# Tuning a minibinder against an HMA domain-containing protein

The starting design is a helical minibinder of 83 residues that lays its second helix against the target, an HMA domain-containing protein from Lactobacillaceae. All structures and outcomes here come from computation rather than experiment.

Target sequence: MLYVNTALMQDKIIDLLTNFDDANLTFKYVDKQGIKLRFETNATDLEAAAKKVKAAIKAQSWGSVLYFQVGVE

Starting binder: DNIFKKFLKAAKKILKKLKKRRKKLSEKEFEEIIFLLNAFIVLAKKNVKDKKIFKELLSTIKKYLSPKEFKEFKKIVDDYFNQ

This is the structural model for those sequences.
Amino acid sequence: MLYVNTALMQDKIIDLLTNFDDANLTFKYVDKQGIKLRFETNATDLEAAAKKVKAAIKAQSWGSVLYFQVGVE
Amino acid sequence: DNIFKKFLKAAKKILKKLKKRRKKLSEKEFEEIIFLLNAFIVLAKKNVKDKKIFKELLSTIKKYLSPKEFKEFKKIVDDYFNQ
Repeated sequence: MLYVNTALMQDKIIDLLTNFDDANLTFKYVDKQGIKLRFETNATDLEAAAKKVKAAIKAQSWGSVLYFQVGVE
Repeated sequence: DNIFKKFLKAAKKILKKLKKRRKKLSEKEFEEIIFLLNAFIVLAKKNVKDKKIFKELLSTIKKYLSPKEFKEFKKIVDDYFNQ
């Protein structure tokens, strides 16, 4: 399970991960628990997937100022 | 005094009081409060001046703060936008 902690831009993050631009890496939104968004993934290396998600969010125009955390649980 | 330092000082006070109130908060609630306090600090450090962002953060953290703590934090935010 991969998670993203954020107080802002939750809908944008869900859309980004649901339509993730990587041919071999997919995410499915599971639920929201306050600031925590939870996703299932087909990734075999969850820490590598988390790094890719973090980079993808930072690459967005709205993501450069965003305080967020990406992790594995 | 730097407004960033005022946010840090207020966050430290809140964290100290939260440790005394820990039995009233779940681990998830405690993590959320720490995350929100850090969000204010990071935004101030990056000199972000978007009032909508700060209003959303204030609304979210309000349920975890006493009226006095919230008033103090809101005043720091107001001062941030008036500098």

On helix 2, the binder's F35 nestles among target N5, T6, A7, I35, Y67, F68 and Q69, while N38, A39 and V42 gather around target Y67. Binder K28 hydrogen-bonds to target Q33, and E32 rests on target I35. Further along the binder, loop residue V48 meets target V65, and I53 and E56 on helix 3 touch target L8.

1. Do E32K and E56D push the predicted affinity up or down? Down. The binder's two glutamates lie against target I35 and L8, and the variant cannot be placed reliably on the target. Reversing one charge or shortening the other side chain could be responsible. The start remains the working design.

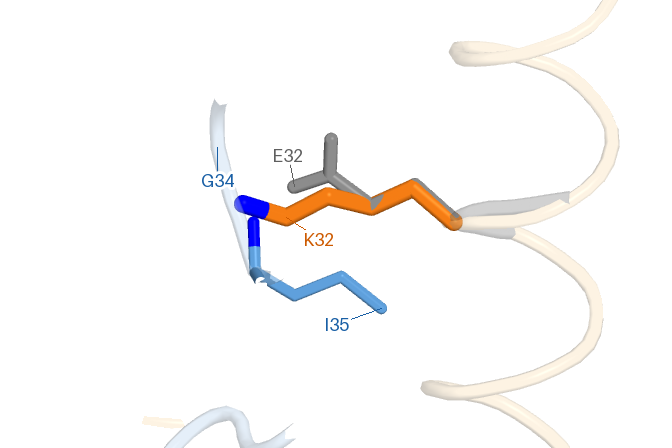
E32K overlaid on the earlier pose, with the old side chain in gray, the new one in orange, and target G34 and I35 in blue. Dashes in these pictures mark polar contacts in a single prediction; the description keeps to bonds found in a majority of the models.

2. How do K28D and N38L affect recognition of the target? Predicted recognition looks essentially the same. The short aspartate gives up the hydrogen bond to target Q33, which suggests that bond is dispensable, and leucine leans on target Y67 as asparagine does. The pair is set aside.

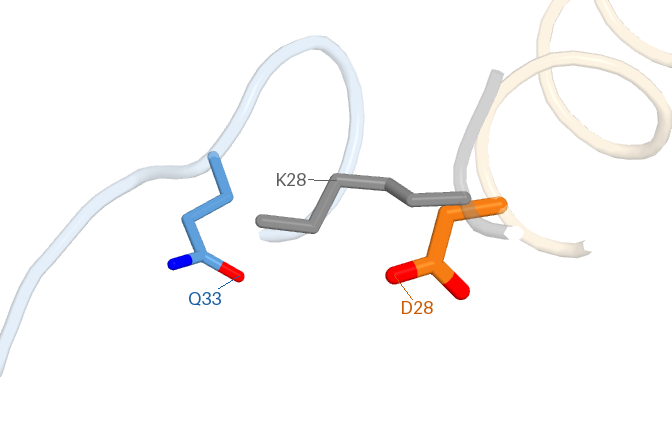
K28D beside target Q33.

3. Should A39D with I53K count as a gain-of-binding variant? No, it is predicted to lose binding. Charges replace nonpolar side chains facing target Y67 and L8, and no convincing complex emerges. The cost of burying charge against greasy surfaces is a plausible cause. Both mutations are dropped.

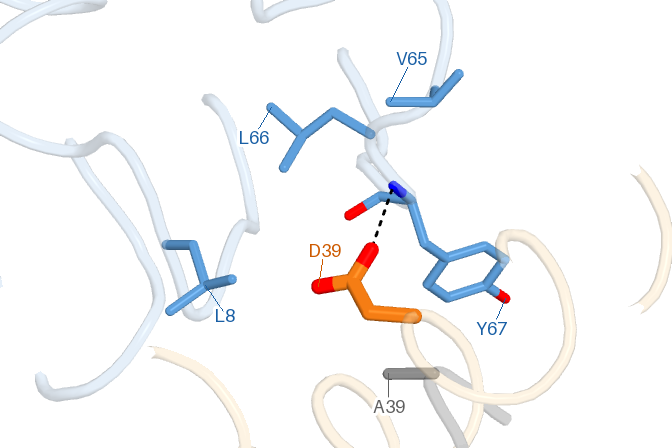
A39D overlaid on the earlier pose, near target L8, V65, L66 and Y67.

4. Which way do I3M and A10K move the computed affinity? Up, and this variant becomes the working design. Both sit on helix 1, with no lasting target contact before or after. Elsewhere, binder E31, L36 and L43 pick up target I35, A7 and V65 respectively, while F35 leaves target F68 and I53 leaves target L8. The benefit may come indirectly, through a change in how the binder sits.

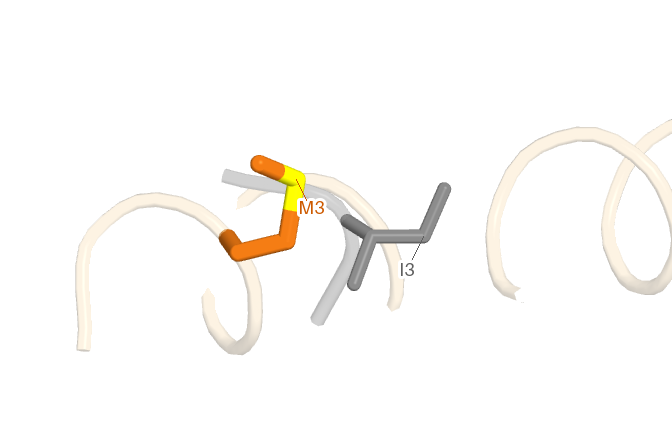
I3M, with the old binder overlaid on the new pose and no target residue close enough to draw.

5. What do L36S and L57I do to recognition? It is predicted to suffer. The binder's leucines cover target A7 and L8, and their replacement leaves the binding mode uncertain. Serine offers less nonpolar surface, and isoleucine branches closer to the backbone, so either might spoil the fit. The leucines stay.

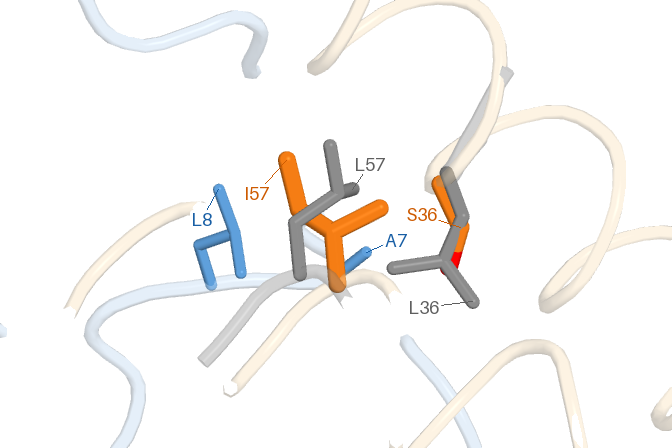
L36S and L57I with target A7 and L8.

6. Do N2F, N38L and A39N add up to a gain in binding? Yes, a gain is predicted, and all three carry forward. Binder A39 only grazes target L8 and Y67, whereas asparagine fits against L8, L66 and Y67 and hydrogen-bonds to the target backbone at V65 and Y67. Binder L38 stays on target Y67, and position 2 remains outside the interface. The new bonds are the likeliest explanation, though A39N is never tested alone.

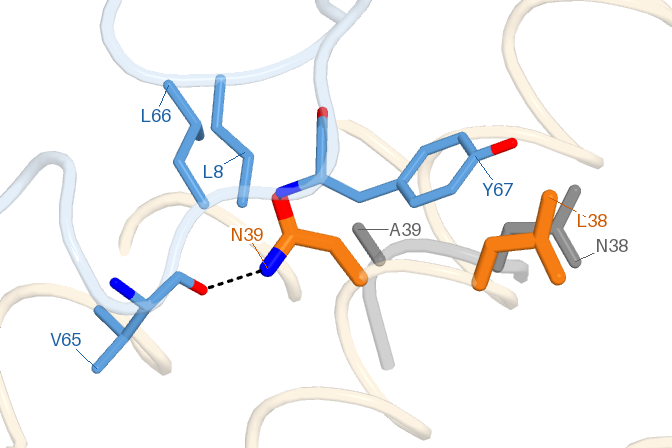
A39N and N38L among target L8, V65, L66 and Y67.

7. Do N39V and L57K raise or lower the expected affinity? They lower it sharply, and the variant finds no dependable placement. Valine's side chain cannot reproduce the bonds from binder N39 to the target backbone, while lysine brings a charge toward target L8. Either could contribute, and neither is kept.

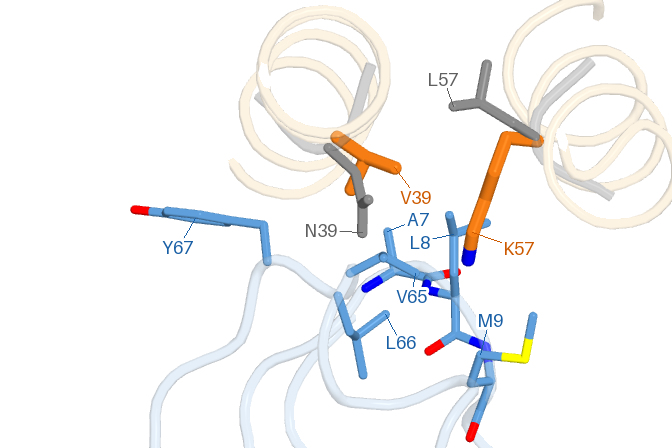
N39V and L57K overlaid on the earlier pose, near target L8, V65 and Y67.

8. How does recognition respond to N39Q and L57M? In the prediction, it hardly changes. Glutamine also carries an amide, and it preserves both the packing and the backbone bonds to target V65 and Y67. That suggests the amide matters more than its exact reach. Methionine only brushes target L8, where leucine sits more closely. The working design stands.

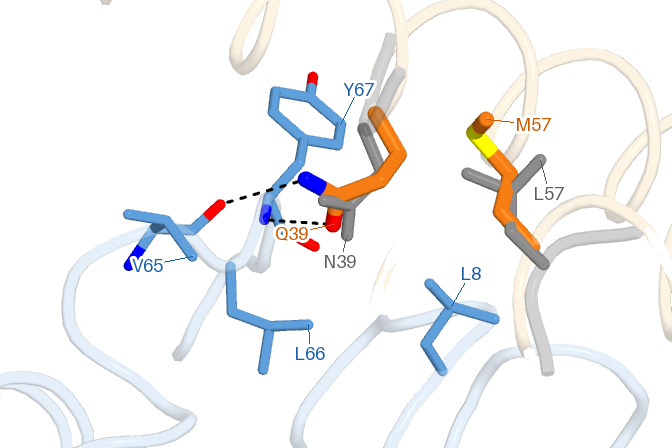
N39Q and L57M with target L8, V65, L66 and Y67.

9. Is L18I with K28N a gain-of-binding variant? Yes, modelled binding improves, and both join the working design. Binder K28 by now only skims target Q33, while the shorter asparagine settles against target G34, where the lack of a side chain may allow a close approach. Position 18 on helix 1 has no regular target partner, so any contribution is probably indirect.

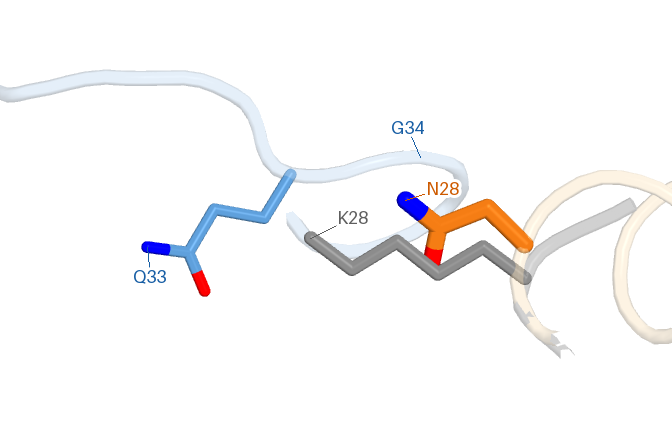
K28N next to target Q33 and G34.

10. Do N39L and E56V send the predicted affinity up or down? Far down, with no trustworthy complex, so both are discarded. Leucine is about asparagine's size but lacks its amide, and valine cannot supply the hydrogen bond that binder E56 now makes to the backbone of target M9. Losing both polar attachments may explain the drop.

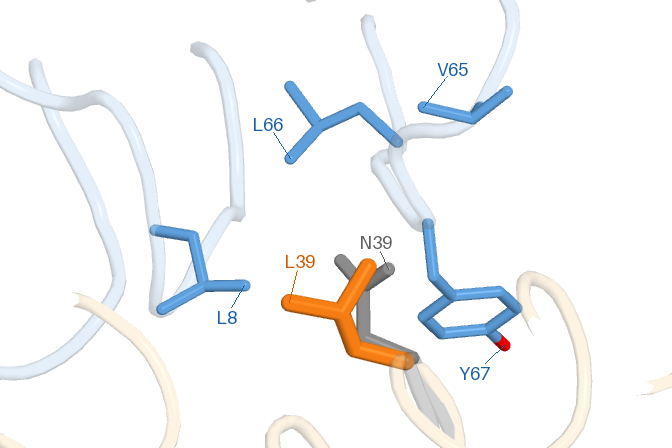
N39L overlaid on the earlier pose, beside target L8, V65, L66 and Y67.

11. What is the effect of V48L and L57V on recognition? Computed recognition suffers badly. Faint contacts with target V65 and L8 become firmer, and binder I53 also reaches V65, but binder E56 loses its backbone bond to target M9. Extra packing may be a poor trade for that bond, although the contacts hardly explain so large a fall. Neither mutation survives.

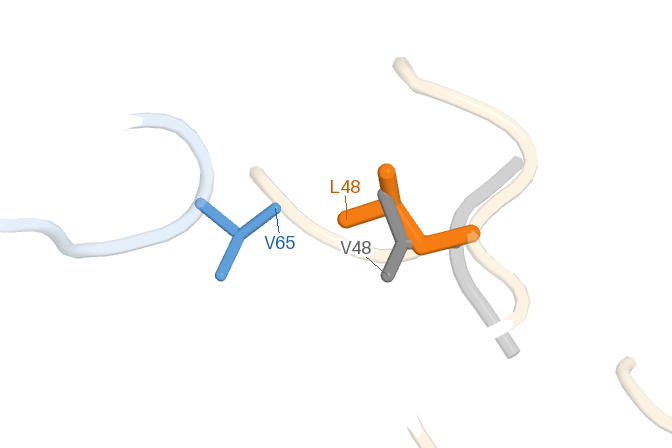
V48L against target V65.

12. Should E31Q with F35L be considered a gain in binding? No, a large loss is predicted, and the binder's position becomes unclear. In the working design, which stays, E31 touches target I35 and the F35 ring spans target N5, T6, I35, Y67 and Q69. Leucine probably cannot fill that broad site, though removing the charge at 31 may also matter.

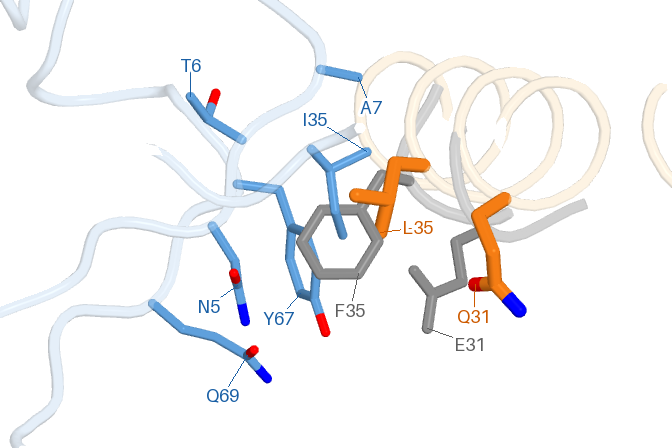
F35L and E31Q with target N5, T6, A7, I35, Y67 and Q69.

13. In which direction do E31D and Y64T shift the modelled affinity? Up, and both are adopted. Aspartate keeps the negative charge and the contact with target I35 on a shorter side chain. Binder position 64, on helix 3, holds no consistent contact in either form. The contacts leave this gain unexplained.

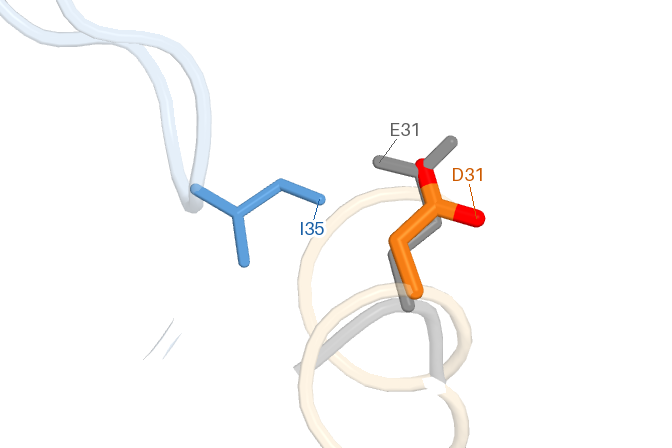
E31D against target I35.

14. How do K13R and K23G bear on recognition? It is expected to suffer, so neither is retained. These helix 1 positions stay out of the interface, yet binder E56 loses its bond to the backbone of target M9. Glycine tends to loosen helices, which might disturb the binding face from a distance.

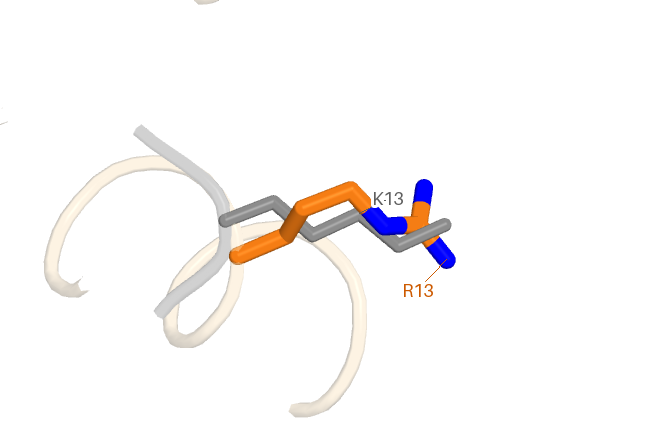
K13R, with no target residue near enough to show.

15. Does I53Y with L57R qualify as a gain-of-binding variant? No, the predicted effect is neutral. Binder position 53 moves from target M9 to V65. Arginine keeps the contact with target L8 and bonds to the backbone of V65, so a positive charge can apparently fit here. Binder T60 also reaches target L8, but F35 loses target T6, and N39 loses its contact with target L66 and its bond to V65. Gains and losses seem to cancel, and the working design is unchanged.

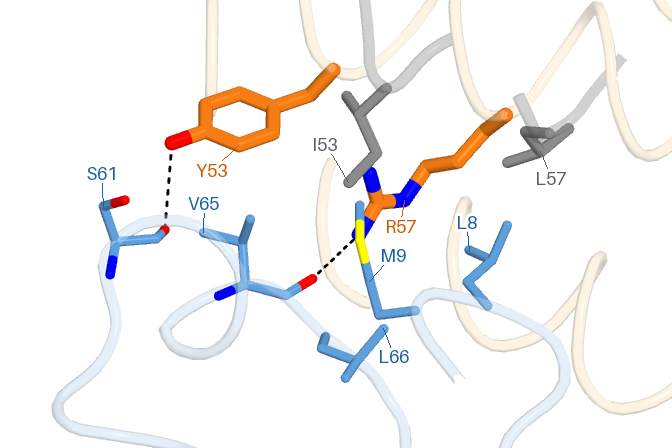
I53Y and L57R with target L8, M9, S61, V65 and L66.

16. Do F7I and R22G push the computed affinity up or down? Down. Neither helix 1 position engages the target before or after, but binder V48 comes away from target V65, and I53 from target M9. A smaller hydrophobic side chain or a flexible glycine may weaken the supporting fold. Both are left behind.

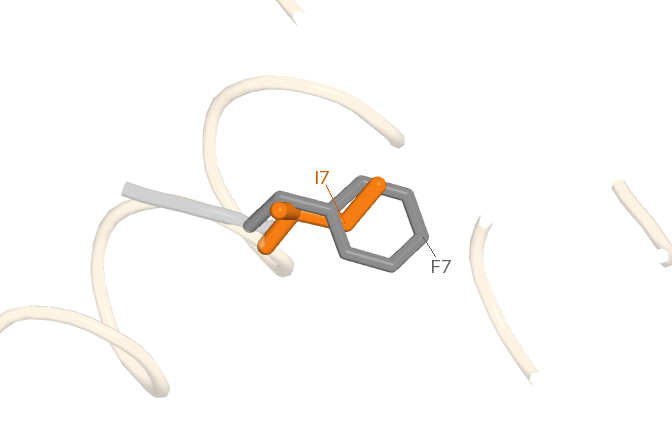
F7I, with no target residue within drawing range.

17. What happens to recognition with K12Y and K24S? It is predicted to stay much the same. Neither the binder's helix 1 lysines nor their replacements make lasting target contacts, which fits the outcome. The pair is not taken up.

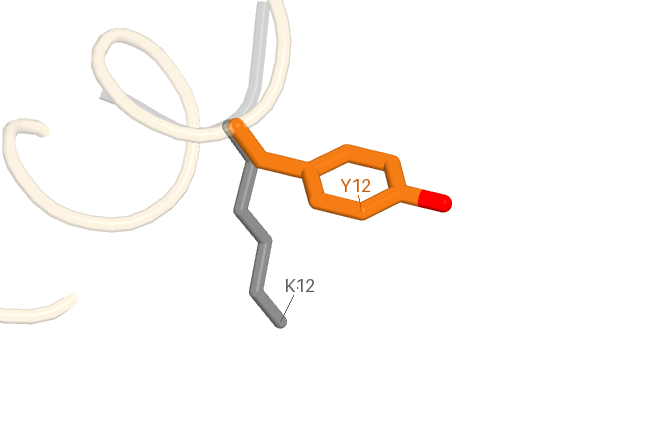
Binder K12Y, with no target residue close enough to appear.

The best design overall comes from trial 13 and is predicted to bind far better than the start, with a confidently modelled interface. It carries N2F, I3M, A10K, L18I, K28N, E31D, N38L, A39N and Y64T.

Final binder: DFMFKKFLKKAKKILKKIKKRRKKLSENEFDEIIFLLLNFIVLAKKNVKDKKIFKELLSTIKKTLSPKEFKEFKKIVDDYFNQ

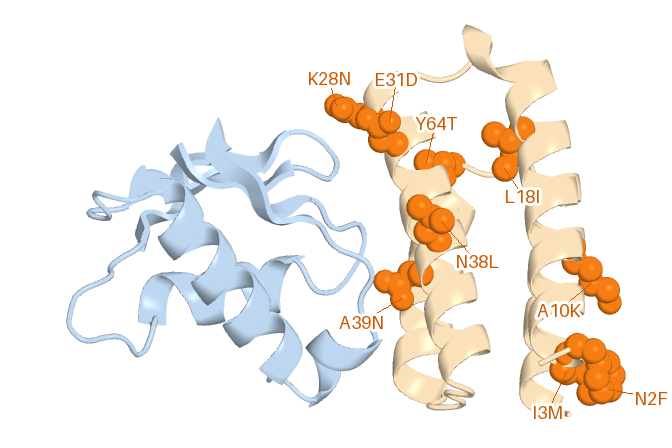
The final complex, with the target in pale blue, the binder in pale orange, and side chains that differ from the start as orange spheres.

So what does this target want? The predictions favor a largely nonpolar face on binder helix 2, with phenylalanine at 35, leucine at 36 over target A7 and L8, and L38, V42 and L43 covering target Y67 and V65. Within that face, they favor a neutral amide at 39, asparagine or glutamine, that can bond to the target backbone.

Around the edges, the favored binder sets N28 against target G34, acidic D31 and E32 against target I35, and V48 against target V65. Binder K46 and E56 bond to the backbone of target S64 and M9, while I53 and L57 cover target M9 and L8. Methionine and arginine also appear tolerable at 57.

The predictions discourage aspartate, valine or leucine at binder position 39, smaller side chains at 35 or 36, glycine late in helix 1, and changes that cost E56 its hydrogen bond. Since every trial combines mutations, these preferences for single positions remain inferences.